The target was the heat shock protein HslJ from Pseudoalteromonas, possibly a single domain of it: MALSGCISTGKVDTEALKYSAWQLQSINGQNITQLQSDAGLGEKPIDIRFIDALQVNGFAGCNRFFGEGEIVEGQLKVKNLGMTRKYCGEEIAQVESQLINQLQIGVLLEVNANKLTLKGKPQFSFIKQ

The starting binder was a nanobody, numbered here sequentially along its chain: QVQLQESGGGLVQPGGSLRLSCAASGFTRPPFFMGWFRQAPGKEREFVAASFSLLGTTNYADSVKGRFTISTDNAKNTVYLQMNSLNSGDTAVYYCAAKYSLRGSSGRAEDYAYWGQGTQVTVSS

Every structure and every effect on binding described here came from computation, not from experiment.

The first mutant changed R to Y at position 103, in the binder's CDR3. The arginine had rested against the target's G40 and hydrogen-bonded to its backbone. The substitution was predicted to strengthen binding greatly, and this mutant became the reference, the best design so far and the parent of the next. Y103 hydrogen-bonded to the backbone of target G61 and lay against G61 and I92, while binder T57 gained a hydrogen bond to target Q94. Tyrosine probably suited the site because its ring could cover nonpolar surface while its hydroxyl reached an exposed backbone group.

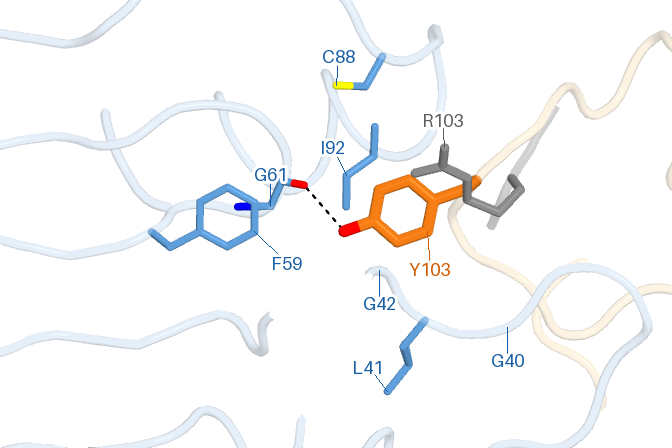
R to Y at position 103, with the old side chain in gray, the new one in orange and target residues, including G40, G61 and I92, in blue. The close-ups each come from a single predicted structure, whose polar contacts are dashed; only those that persist from model to model count as bonds in the text.

Next came F to I at position 33, in CDR1, where the phenylalanine had leaned on E91 in a target helix. This mutant was a better predicted binder and became the reference. I33 still touched E91, so the local contact did not explain the gain. Elsewhere, binder N59 gained a hydrogen bond to target E90 and Y103 reached target C88, although a few other contacts were lost. The smaller side chain may have let the neighboring loops settle differently.

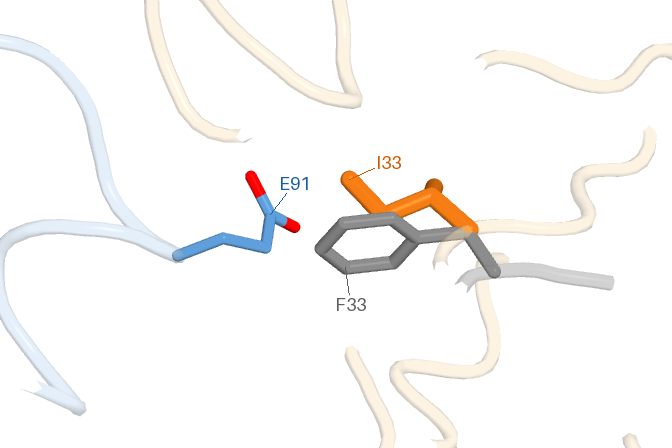
F to I at position 33, beside target E91.

The third mutant combined N to K at position 59, in CDR2, with Y to R at position 100, in CDR3. N59 had hydrogen-bonded to target E90, whereas Y100 had made no lasting contact. Together the substitutions were predicted to boost binding, and both were carried into the new reference. K59 lay against E90 and formed a salt bridge with it, while R100 only grazed target L35 and D38. Positive charge near acidic residues offered a plausible reason, but neither substitution was tested alone.

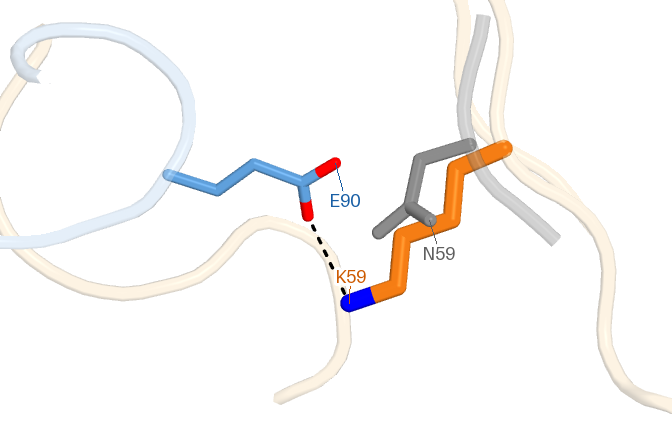
N to K at position 59, beside target E90.

R to H at position 29, in CDR1, was then paired with L to H at position 102, in CDR3. R29 had only brushed target N31 and Q34. L102 had nestled against target L35 and I92, with a backbone-to-backbone hydrogen bond to I92. By the model, this mutant was far less likely to bind, and it was discarded. H29 hydrogen-bonded to the backbone of Q34, while H102 touched E91 and I92 but lost both L35 and the backbone bond. The whole binder moved on the target. A polar ring may have been a poor replacement for leucine between aliphatic side chains, though this mutant could not separate the two substitutions.

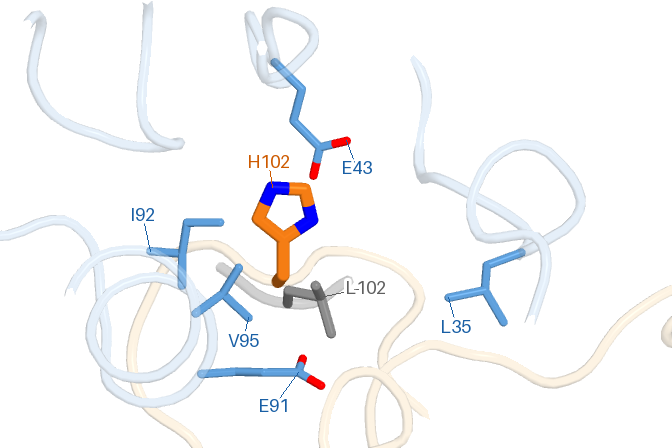
L to H at position 102, with target L35, E91, I92 and V95.

Another mutant changed F to V at position 32, in CDR1, and S to D at position 53, in CDR2. The ring of F32 had spanned target Q30, I32 and L35, while S53 had made only slight contact with Q30. The pair was predicted to weaken binding and was not kept. V32 reached only L35, and D53 remained at the fringe of Q30. Valine was probably too short to cover the same surface, although the added negative charge could also have contributed.

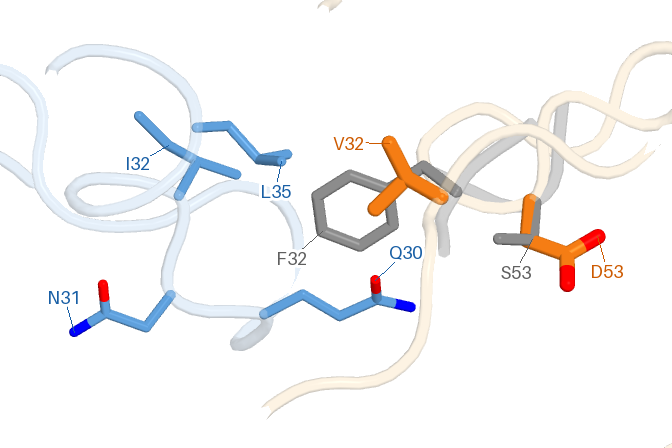
F to V at position 32 and S to D at position 53, with target Q30, I32 and L35.

Two adjacent CDR3 residues were changed next, Y to T at position 103 and G to L at position 104. In the reference, Y103 touched target L41, G61, C88 and I92 and hydrogen-bonded to the G61 backbone, while G104 made a main-chain hydrogen bond with C88. The result was a much poorer predicted binder, so the reference stood. T103 retained only I92, and L104 lost the hydrogen bond, merely skimming C88 and E91. Threonine lacked the reach of tyrosine, and a side chain at position 104 may have hindered the close approach of the two backbones. Either could have accounted for the loss.

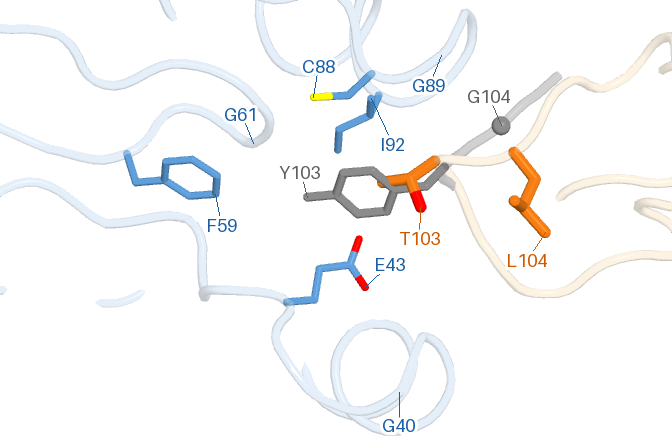
Y to T at position 103 and G to L at position 104, with target G61, C88, G89 and I92.

The substitution L to E at position 55 altered a CDR2 residue that had sat against target Q94, V95 and P122. It was predicted to diminish binding sharply and was dropped. E55 kept only the contact with Q94, and a new salt bridge between binder R100 and target D38 did not compensate. Valine and proline offer nonpolar surface, which a leucine can bury with no need for the polar partners that a carboxylate requires.

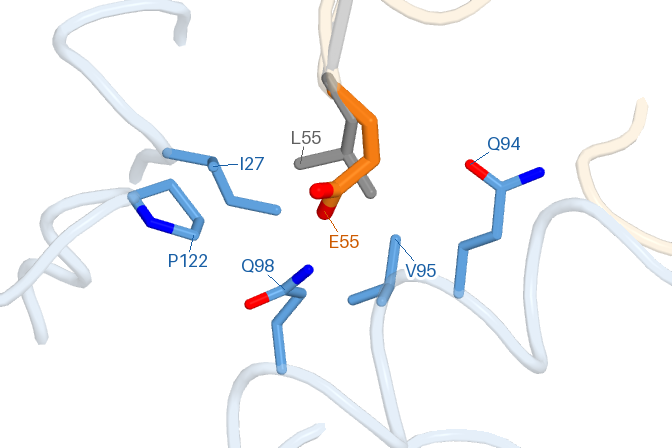
L to E at position 55, with target Q94, V95 and P122.

Also in CDR2, F to H at position 52 replaced a ring that had lain along target E91, Q94 and V95. The model made this mutant much less likely to bind, and the reference was retained. H52 touched E91 and hydrogen-bonded to its backbone but no longer reached Q94 or V95. Binder S106 gained backbone hydrogen bonds, while G104 lost its bond to target C88. The new polar contacts apparently could not replace a larger, nonpolar ring spread across the helix.

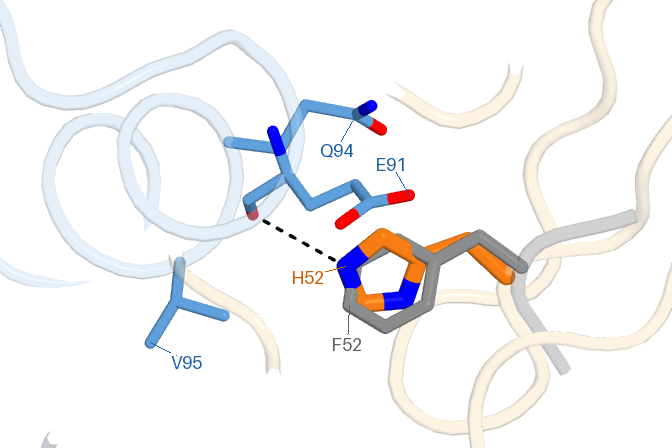
F to H at position 52, with target E91, Q94 and V95.

The next mutant carried F to Y at position 32 and Y to R at position 103, which restored the starting residue there. F32 had covered target Q30, I32 and L35, and Y103 had occupied the site around L41, G61, C88 and I92. This combination was a poorer predicted binder and was set aside. Y32 hydrogen-bonded to the backbone of target N31 but gave up the phenylalanine's contacts. R103 kept the G61 hydrogen bond and touched C88, yet lost L41 and I92. Both positions thus lost nonpolar contact, the likely cause, though their shares were unknown.

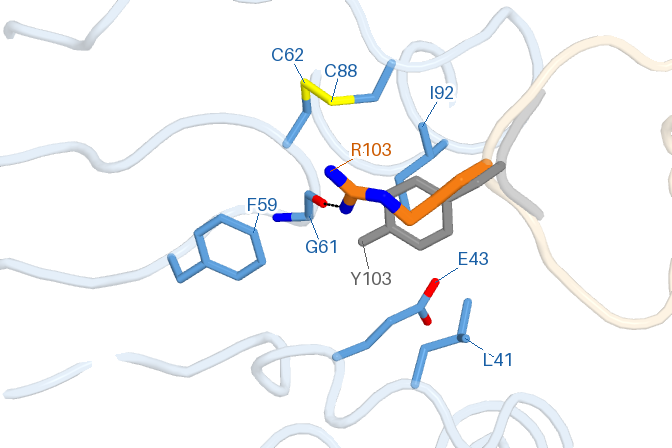
Y to R at position 103, with target L41, G61, C88 and I92.

L to F at position 54 enlarged a CDR2 side chain that had fitted against target I27, Q30 and I32. Binding was predicted to weaken markedly, and the leucine stayed. F54 touched Q30, N31 and I32 and made a backbone hydrogen bond to N28, but it lost I27. Binder F32 also lost target Q30, and G104 lost its bond to C88. Since both residues were hydrophobic, shape was the probable problem: the flat ring seemed unable to sit where the branched leucine had.

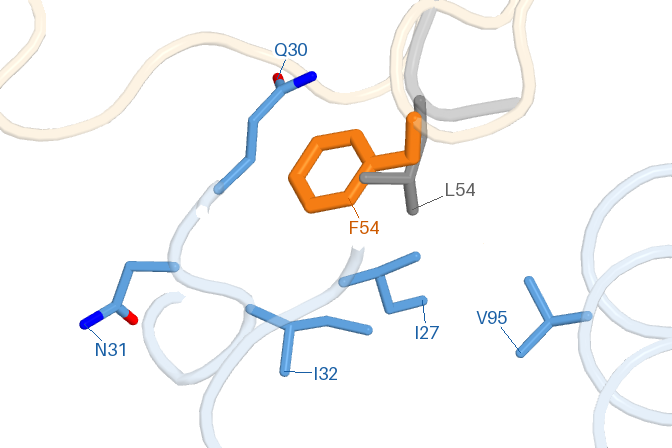
L to F at position 54, with target I27, Q30, N31 and I32.

A further mutant changed L to Q at position 55, again replacing the leucine that met target Q94, V95 and P122. It was a far poorer predicted binder and was not carried forward. Q55 touched Q94 and hydrogen-bonded to Q98 but, like glutamate, lost V95 and P122. Because a neutral amide also fared badly, lost hydrophobic contact explained the two results better than charge alone.

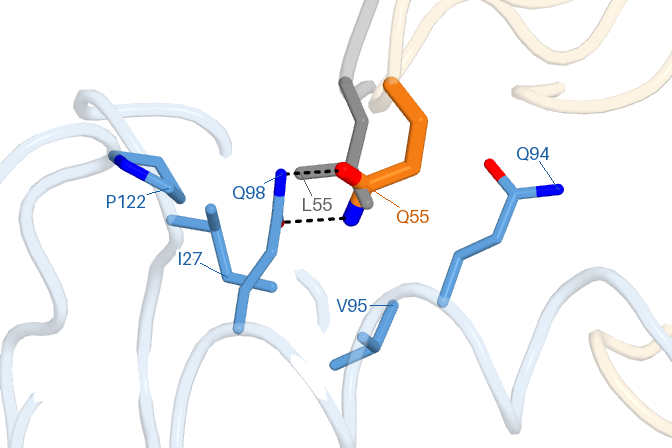
L to Q at position 55, with target Q94, V95, Q98 and P122.

F to Q at position 32 was then combined with Y to T at position 103. The former ring had contacted target Q30, I32 and L35, and the latter L41, G61, C88 and I92. A large drop in binding was predicted, leaving the reference unchanged. Q32 made only a hydrogen bond to Q30, while T103 touched C88 and I92 but lost L41 and G61. Both mutants containing T103 had now done very poorly, which suggested a need for a large side chain there, although each carried a second substitution.

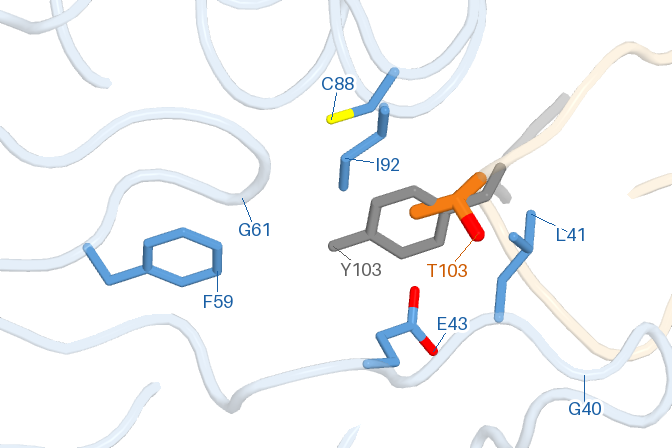
Y to T at position 103, with target L41, G61, C88 and I92.

Another pairing was I to T at position 33 with L to Y at position 102. I33 had touched target E91, and L102 had contacted L35 and I92 and bonded to the I92 backbone. This mutant was less likely to bind, by the model, and was rejected. T33 hydrogen-bonded to E91, while Y102 touched L35 and E91 but lost I92. The binder again sat differently, with F32 losing target Q30 and I32, and F52 losing V95. The similar movement with histidine hinted that rings fitted poorly at position 102, though T33 could have played a part.

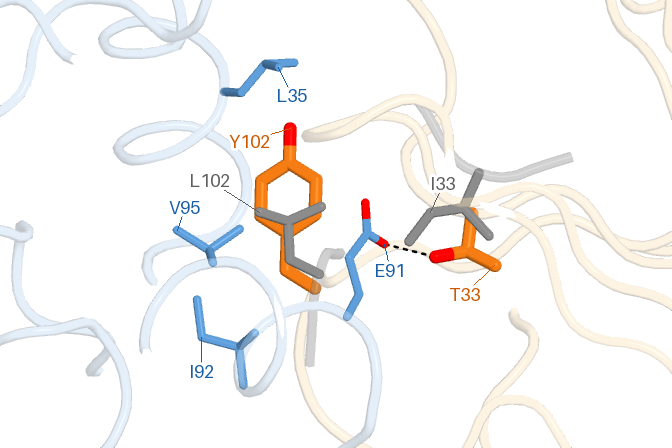
L to Y at position 102 and I to T at position 33, with target L35, E91, I92 and V95.

In CDR3, S to E at position 106 replaced a serine that had hydrogen-bonded to target E91. The substitution was predicted to diminish binding and was not adopted. E106 still touched E91, but the hydrogen bond was gone and its carboxylate lay close to both E90 and E91. Repulsion between like charges was the likely reason.

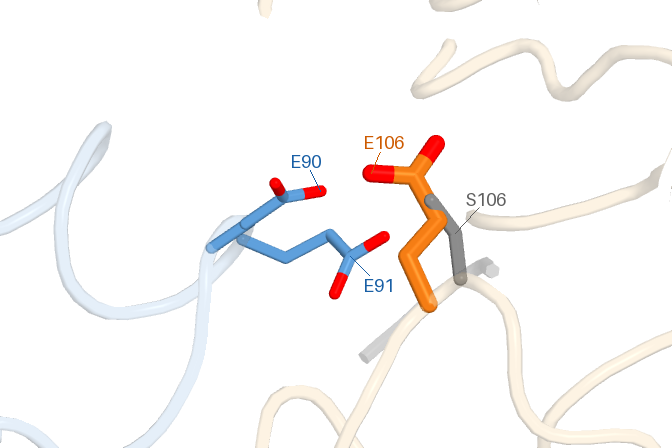
S to E at position 106, with target E90 and E91.

R to H at position 29 was also tested alone, at the CDR1 site that had lightly touched target N31 and Q34. Predicted binding was essentially unchanged, and the reference was kept. H29 rested against Q34, evidently to little effect. This implied that the large loss in the earlier double mutant came mainly from L to H at position 102.

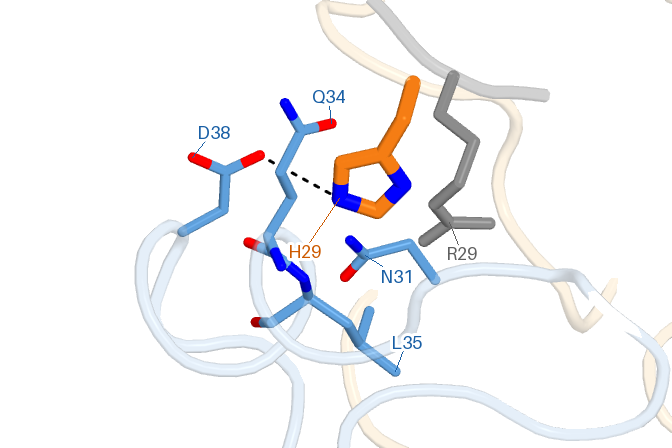
R to H at position 29, with target N31, Q34, L35 and D38.

The best design overall was the third mutant, which carried I33, K59, R100 and Y103. It was a far better predicted binder than the starting nanobody, and its interface was modelled with confidence.

Its sequence was: QVQLQESGGGLVQPGGSLRLSCAASGFTRPPFIMGWFRQAPGKEREFVAASFSLLGTTKYADSVKGRFTISTDNAKNTVYLQMNSLNSGDTAVYYCAAKRSLYGSSGRAEDYAYWGQGTQVTVSS

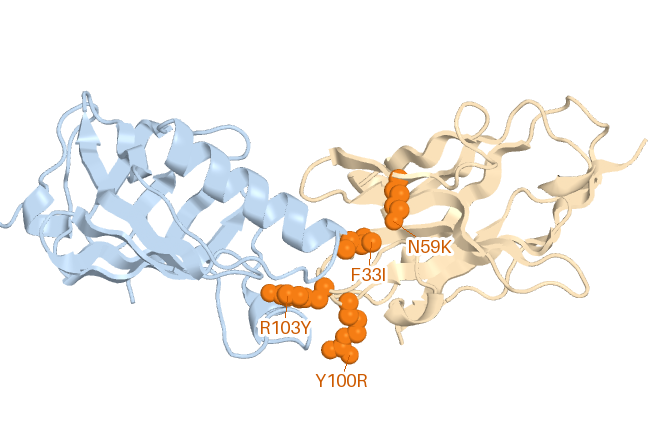
The final complex, with the target in pale blue, the binder in pale orange and the side chains that differ from the start as orange spheres.

Taken together, the predictions favored a binder that covered HslJ's nonpolar surface with closely fitting side chains. The clearest preferences were tyrosine at binder position 103, reaching target L41, C88, I92 and the G61 backbone; phenylalanine at 52 and leucine at 55, both against Q94 and V95; leucine at 54, against I27 and I32; and leucine at 102, against L35 and I92. Phenylalanine at 32 and glycine at 104 also appeared useful, though they were only changed alongside other residues. Near the target's acidic E90 and E91, the model favored isoleucine over phenylalanine at 33, serine over glutamate at 106, and lysine at 59 when introduced with arginine at 100. Position 29 tolerated either arginine or histidine. The changes to avoid were rings in place of the leucines at 54 and 102, negative charge beside E90 and E91, and polar replacements that gained a hydrogen bond at the cost of hydrophobic contact.